A lysine on one of the target's helices is the landmark of this site. Its long hydrocarbon stem offers a surface to pack against and its tip carries a positive charge, so one residue can take both nonpolar and acidic partners. The target is a bacterial DUF4160 domain-containing protein, and the binder is an antibody Fv. No binding here has been measured: every structure is a prediction, and every outcome is inferred from one.

Target sequence: MPEVLRKQGFTFYFFSDEHLPIHIHVRKGDGEARFEFTNDGKVELKRSVNMKVSELKTAQILAEAYQDEIIDEWVKYFNK

Starting design: VH: QVQLVQSGAEVRKPGASVTVSCKTSGYVSRVLKAVWVRQAPGQGLEWMGVINLNNGRTYFAQKFKGRVTLTRDTSTSTVFMELSSLRSDDTAIYYCARRFVNVDDDAPLTDRVFWGQGTLVTVSS VL: DIVMTQSPLSLPVTPGEAASISCRSSQSLLLSSIIIYFDWYLQKPGQSPQLLIYLVDDRATGVPHRFSGSGSGTEFTLKISRVEAEDVGVYYCMQSSGGLTFGQGTKVEIK

A model of the two together, with the target as the first chain:
Amino acid sequence: MPEVLRKQGFTFYFFSDEHLPIHIHVRKGDGEARFEFTNDGKVELKRSVNMKVSELKTAQILAEAYQDEIIDEWVKYFNK
Amino acid sequence: QVQLVQSGAEVRKPGASVTVSCKTSGYVSRVLKAVWVRQAPGQGLEWMGVINLNNGRTYFAQKFKGRVTLTRDTSTSTVFMELSSLRSDDTAIYYCARRFVNVDDDAPLTDRVFWGQGTLVTVSS
Amino acid sequence: DIVMTQSPLSLPVTPGEAASISCRSSQSLLLSSIIIYFDWYLQKPGQSPQLLIYLVDDRATGVPHRFSGSGSGTEFTLKISRVEAEDVGVYYCMQSSGGLTFGQGTKVEIK
Repeated sequence: MPEVLRKQGFTFYFFSDEHLPIHIHVRKGDGEARFEFTNDGKVELKRSVNMKVSELKTAQILAEAYQDEIIDEWVKYFNK
Repeated sequence: QVQLVQSGAEVRKPGASVTVSCKTSGYVSRVLKAVWVRQAPGQGLEWMGVINLNNGRTYFAQKFKGRVTLTRDTSTSTVFMELSSLRSDDTAIYYCARRFVNVDDDAPLTDRVFWGQGTLVTVSS
Repeated sequence: DIVMTQSPLSLPVTPGEAASISCRSSQSLLLSSIIIYFDWYLQKPGQSPQLLIYLVDDRATGVPHRFSGSGSGTEFTLKISRVEAEDVGVYYCMQSSGGLTFGQGTKVEIK
């Protein structure tokens, strides 16, 4: 599972066999979340487990801030 | 700290075009996009469009599609808004706003929006 | 477009009083049950707008704790627990879930 970035105690990573739409998995402690990137440049929370609302908001902001890097890494890793 | 400085007031006749510039100075950790908003006299805020500062992609409010062009010059940290086919009801103060996020690891995450001082565009015959 | 409707449009207030501003969206702003792209801005007289509250209830850096936001779905509220003279201006709600739209503004002024 390639790690894409680490910020503010969050780890952003891909699973090894991902599919479209482009998305990112986020971990902090026991918490997990998944965000999708829409064609109009928005970041949408699709799933969360054991993550506080404040943590989800921070993860959202970080995913938005690094959206272009995450998308570039997705394309490089999955060629799609 | 971060300042957005817009170009000066403009007067135009109906049918002309106008370009407003917006230059950013000061330290930024990460800058995401620039948004253009206008405010007609005595009216509220109206979104016009947005430009992604990394890849140049633009999105426009439906009302302004076909009349608004957004561009950037990354070497001068400047964004430009051009409005064409001006009408008298385009008289307004035009604002740029810029979102940035401070992602420094030793500091609290900050999510800030800074606004330029506004540019009055007057369209009159 | 998602229409944002503010109430009241004019809010005269005595300093020290609480104030409350409502904003209703024409469609639910829920993309998920937790994340809602809804903000409040203040435009003081003669100034550019400034961000007060983002993501429904998070205060922007430097915003006093007397400002608080709440809401979900289609109904959102800004509260000012004790209005000060510096709080006068026009308050706008804004959504960025579908396009980007502002409410009409609420003018808060000292009566």

Numbering runs sequentially along each chain and follows no antibody scheme. The landmark lysine is target K57, which starts out between light-chain L55, D57 and D58. The heavy chain covers the helical surface from target T58 to E69, while the light chain also reaches the strand around target K42 to L45. Each variant is made from the running best and compared with it.

We begin with heavy-chain A107→D / D111→M, which scores about level with the starting design and is set aside. Heavy-chain position 107 only grazes target Q8 as either residue. Heavy-chain D111 lies against target I61, and the methionine merely brushes that residue and target E64. Although nonpolar, it finds little to pack on.

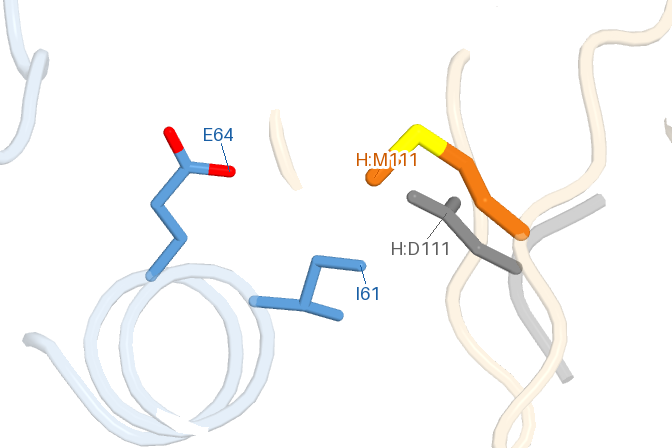
Heavy-chain D111→M near target I61 and E64, with the old side chain gray, the new one orange and the target's residues blue. Only one of the repeated predictions is pictured each time, with dashes for its possible hydrogen bonds; the text goes by what most predictions agree on, which may be fewer bonds.

Light-chain Y37→R / D58→N scores below the starting design. Light-chain Y37 rests on target Q60 and hydrogen bonds to it and to the backbone of target V43, while light-chain D58 forms a salt bridge with target K57. The variant cannot be placed confidently on the target, so its contacts are unknown. Losing the ring, the charge or both could be responsible.

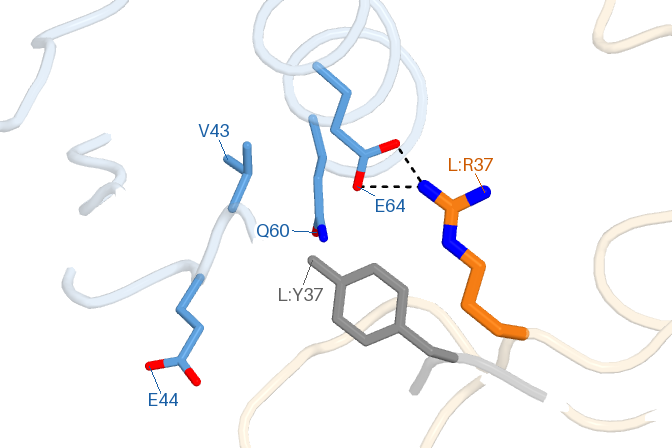
Light-chain Y37→R with target V43, E44, Q60 and E64.

With heavy-chain V103→E / light-chain I35→R, the design scores far below the start. The valine sits against target Y66, and the isoleucine nestles among target L45, L56 and Q60. Again no reliable complex emerges. Both mutations put a charge where a nonpolar side chain was packed, and the cost of stripping water from those charges is a plausible explanation.

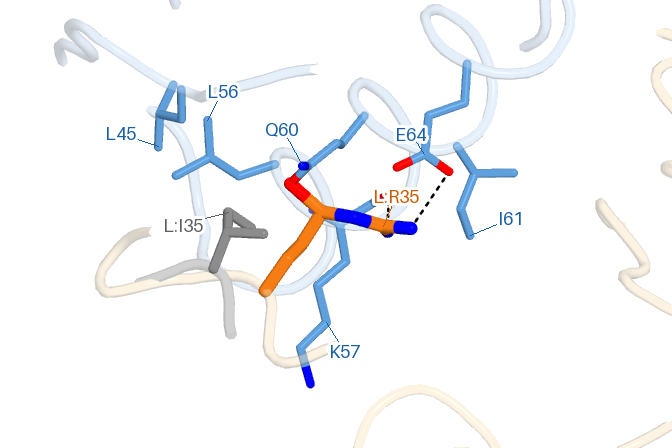
Light-chain I35→R with target L45, L56, K57, Q60, I61 and E64.

Heavy-chain R99→Y / D111→G leaves the score about unchanged, and the starting design stays. The arginine's salt bridge to target E64 and the aspartate's contact with target I61 both go, and neither replacement touches the target consistently. Heavy-chain N54 also loses its hydrogen bond to target D68. The contacts do not explain this tolerance, a reminder that a visible salt bridge need not be essential.

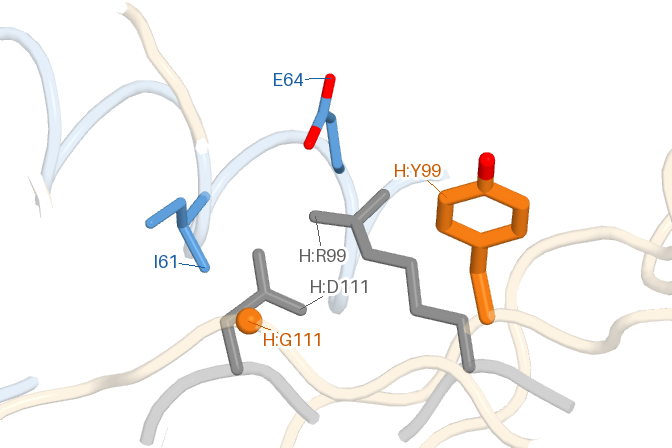
Heavy-chain R99→Y / D111→G with target I61 and E64.

Next comes heavy-chain R30→S / L109→F, which scores below the start. Heavy-chain R30 lies along target A65 and Y66, hydrogen bonds to the A65 backbone and pairs with target E69. Heavy-chain L109 fits against target T58, I61 and L62. Serine is too short to do the arginine's work, and phenylalanine may crowd the leucine's space, but the predicted placement is too uncertain to check either idea.

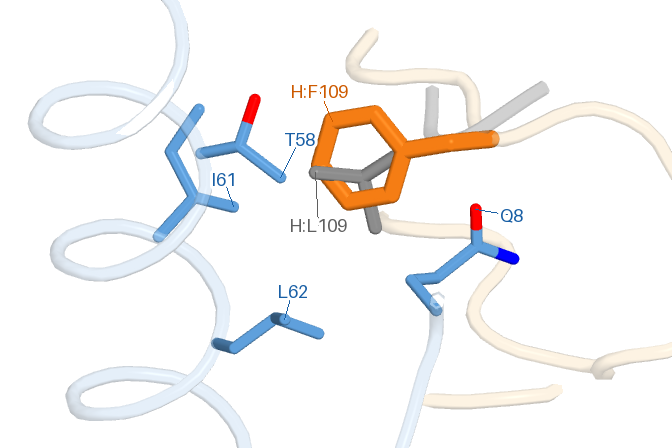
Heavy-chain L109→F with target Q8, T58, I61 and L62.

Light-chain I34→V / I35→L scores above the start and becomes the running best. The shorter valine keeps target V53 but lets go of target L56. The leucine retains target L45, L56 and Q60 and adds K57. Nearby, light-chain Y37 moves its backbone hydrogen bond from target V43 to L45, and light-chain D58 settles against target K57. Heavy-chain N52 also gains a hydrogen bond to target D68. The pair appears to reseat CDR-L1 by changing shape while staying nonpolar.

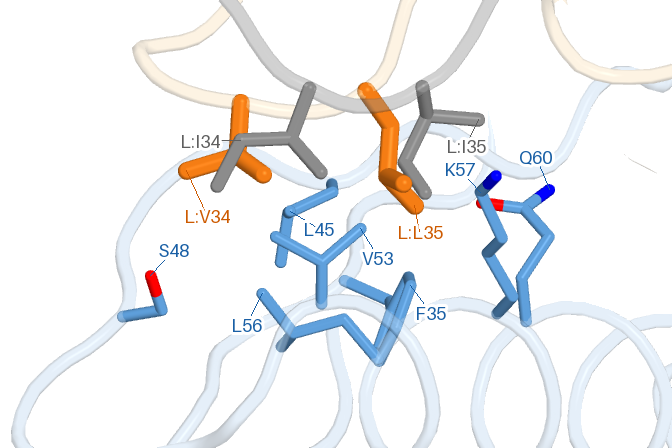
Light-chain I34→V / I35→L with target F35, L45, S48, V53, L56, K57 and Q60.

Heavy-chain V31→S / D111→F scores above the running best, and both mutations are carried forward. Heavy-chain position 31 makes no lasting contact before or after. The aspartate by now only skims target I61, whereas the phenylalanine packs against it. A broad ring may cover that isoleucine in a way methionine and glycine did not, although an indirect effect of the serine cannot be excluded.

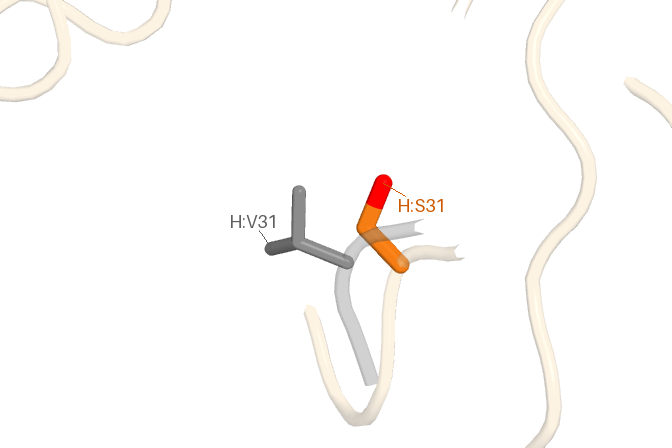
Heavy-chain V31→S, with no target residue near enough to draw.

For heavy-chain V101→I / light-chain G99→A, the score rises above the running best, and this variant takes its place. Isoleucine keeps the valine's contacts with target I61 and A65 and extends to target E64. The alanine gives up the glycine's backbone hydrogen bond to target K42, but neighboring light-chain G98 makes one instead. Heavy-chain L109 slips off target Q8 and T58. Fuller packing on the helix is a reasonable explanation, though the rearranged CDR-L3 may contribute.

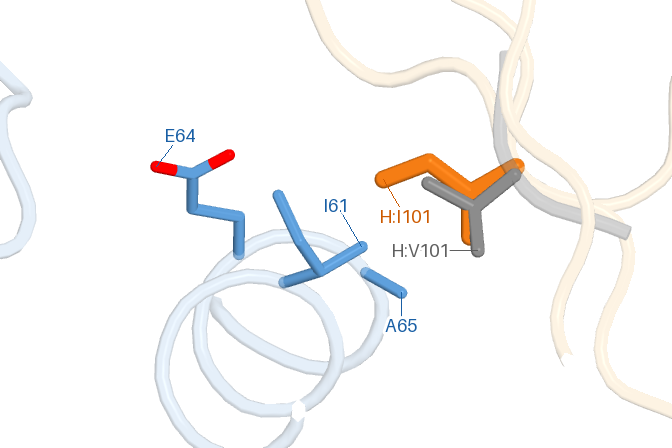
Heavy-chain V101→I with target I61, E64 and A65.

Light-chain L31→Y / L55→I scores far below the running best. The tyrosine just reaches target E44 from a position that had no regular contact. The isoleucine still leans on target K57 but loses the leucine's backbone hydrogen bond to it. Light-chain L35 comes away from target L45, and light-chain Y37 switches its hydrogen bond back from the target L45 backbone to V43. Either the added bulk or the branch close to the backbone may be unsettling these loops.

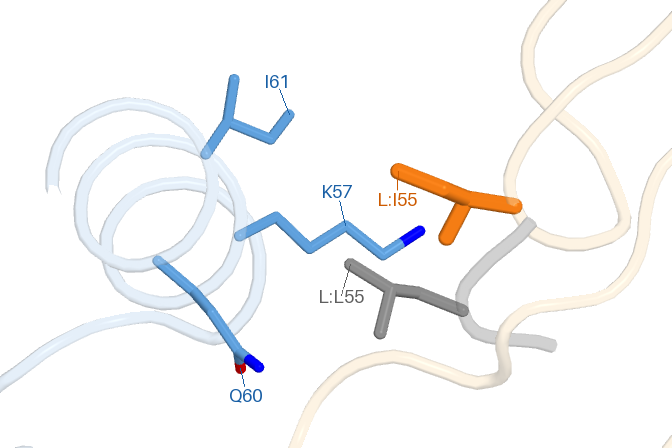
Light-chain L55→I with target K57, Q60 and I61.

The variant heavy-chain A107→T / light-chain L100→R scores above the running best and replaces it. Threonine keeps the alanine's backbone hydrogen bond to target Q8, and heavy-chain L109 regains target Q8 and T58. Where light-chain L100 hardly reached target K42, the arginine lies along it and hydrogen bonds to the backbone of target D40. Its length probably suits this spot, letting the stem pack while the tip finds a carbonyl, but the threonine may share the credit.

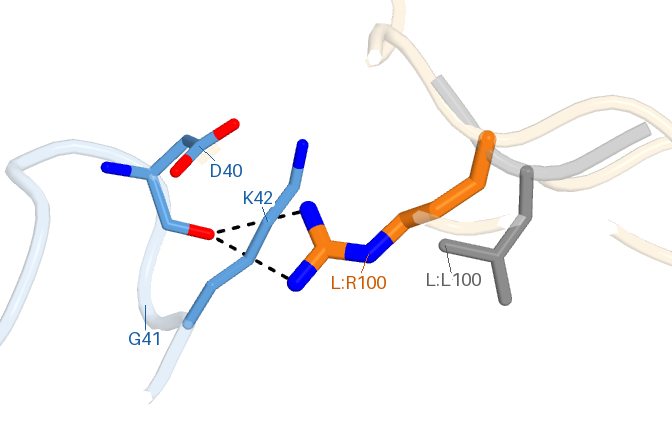
Light-chain L100→R with target D40, G41 and K42.

Heavy-chain I101→V / light-chain L35→K falls far below the running best. The valine now touches only target I61, losing E64 and A65. The lysine keeps target L45 and Q60 but loses L56 and K57, and light-chain S33 detaches from target L45. Light-chain R100 also ends up near the like charge of target K42. Earlier running bests carried valine at heavy-chain 101, so suspicion falls mainly on the lysine, which, like the arginine tried there, brings a charge to a largely nonpolar patch.

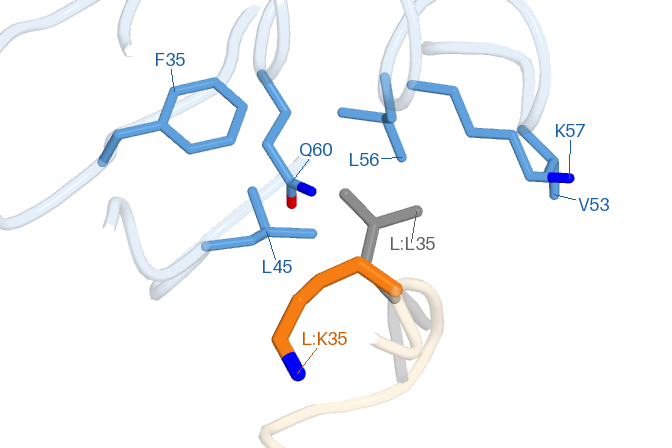
Light-chain L35→K with target F35, L45, V53, L56, K57 and Q60.

Heavy-chain Y59→F / light-chain S96→D scores below the running best. Phenylalanine rests on target D40 as tyrosine did. The aspartate keeps the serine's backbone hydrogen bond to target K42 and adds a salt bridge. Elsewhere, however, light-chain R100 comes close to that lysine's charge, heavy-chain K33 loses its hydrogen bond to target Q67, and heavy-chain L109 leaves target Q8 and L62. These disturbances may outweigh the new ion pair.

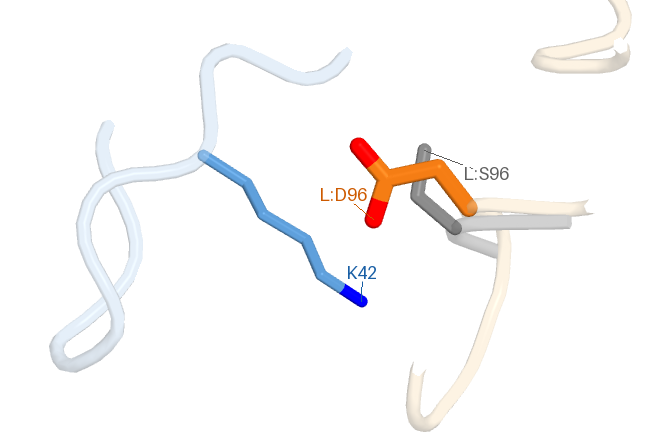
Light-chain S96→D with target K42.

Heavy-chain R57→Q / light-chain L55→D comes in below the running best. The arginine's faint touch on target N39 disappears, while the aspartate preserves both the packing and the backbone hydrogen bond to target K57. So little changes that the contacts leave the drop unexplained. One possibility is that an acid sits poorly near light-chain D57 and D58, which already answer the lysine's charge.

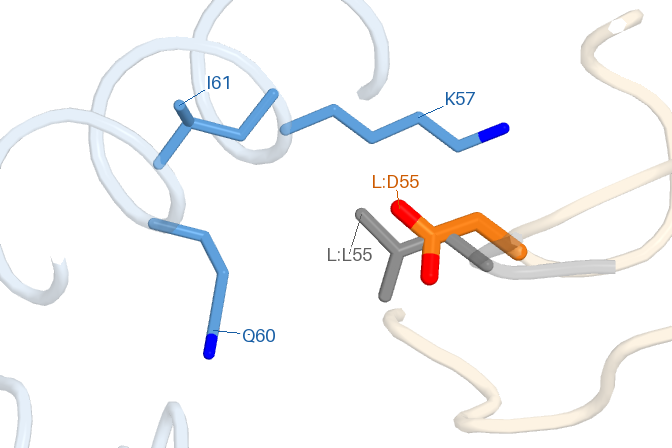
Light-chain L55→D with target K57, Q60 and I61.

With heavy-chain R30→F / Y59→R, the score lands far below the running best. Phenylalanine still covers target A65 and Y66 but cannot form the salt bridge to E69. The new arginine stays on target D40 and pairs with its charge, while light-chain R100 loses its hydrogen bond to that residue's backbone. Heavy-chain D105 also loses a salt bridge to target K7, and heavy-chain L109 leaves target Q8. The missing charge at heavy-chain 30 would fit the earlier serine result, though arginines competing around target D40 could matter too.

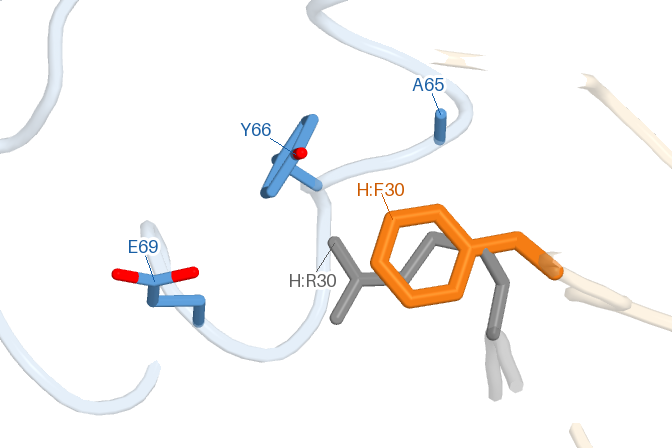
Heavy-chain R30→F with target A65, Y66 and E69.

Light-chain L35→M / Y37→A scores far below the running best. Methionine touches the same target residues as leucine: L45, L56, K57 and Q60. Alanine loses the tyrosine's packing on target E44 and Q60 and its hydrogen bonds to Q60 and the L45 backbone. Light-chain S33 also stops packing on target L45. The missing tyrosine is the likelier cause, since it spans the target's strand and helix.

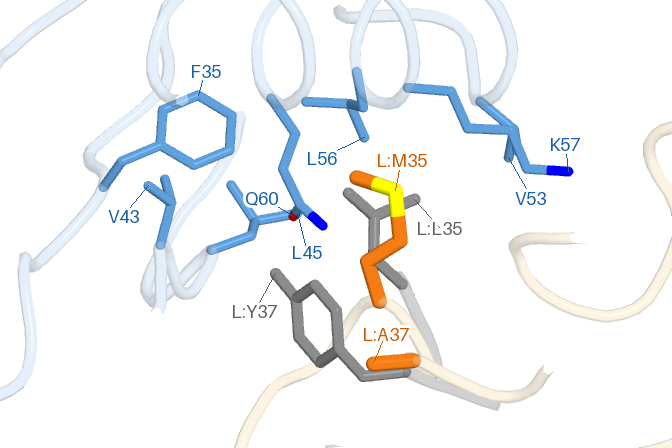
Light-chain L35→M / Y37→A with target F35, V43, L45, V53, L56, K57 and Q60.

The overall best carries heavy-chain V31→S / V101→I / A107→T / D111→F and light-chain I34→V / I35→L / G99→A / L100→R. It scores far above the starting design, and its interface is predicted with confidence.

Final design: VH: QVQLVQSGAEVRKPGASVTVSCKTSGYVSRSLKAVWVRQAPGQGLEWMGVINLNNGRTYFAQKFKGRVTLTRDTSTSTVFMELSSLRSDDTAIYYCARRFINVDDDTPLTFRVFWGQGTLVTVSS VL: DIVMTQSPLSLPVTPGEAASISCRSSQSLLLSSVLIYFDWYLQKPGQSPQLLIYLVDDRATGVPHRFSGSGSGTEFTLKISRVEAEDVGVYYCMQSSGARTFGQGTKVEIK

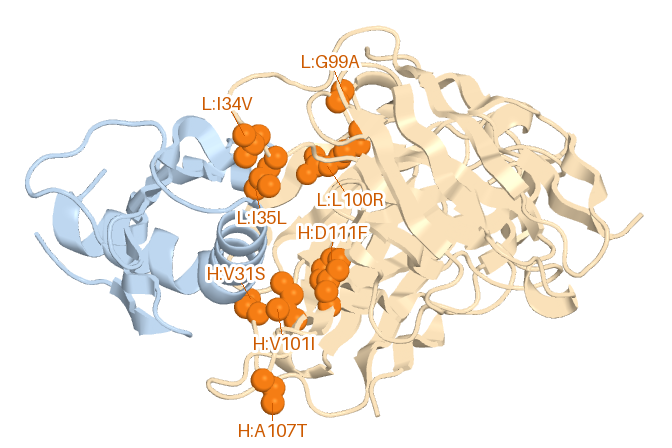
The whole final complex, with the target pale blue, the binder pale orange and side chains that differ from the start shown as orange spheres.

Because the mutations came in pairs, what this target wants is best read as a pattern. The predictions favor nonpolar packing along the helical surface: leucine at light-chain 35 against target L45 and L56, and heavy-chain I101, V103 and L109 across target I61, L62, A65 and Y66, with phenylalanine a reasonable choice at heavy-chain 111. They favor a tyrosine at light-chain 37, whose ring and hydroxyl link target Q60 to the strand. Around target K57, they favor leucine at light-chain 55 with aspartates at 57 and 58. At the edges, they favor arginine at heavy-chain 30 for target E69 and at light-chain 100 for the target D40 backbone, with CDR-L3 backbone hydrogen bonds holding target K42.

The predictions argue against a positive charge at light-chain 35, against replacing light-chain Y37, light-chain L55 or heavy-chain R30, and probably against an acid at heavy-chain 103. They also discourage adding salt bridges to target D40 or K42 at the expense of the contacts already in place.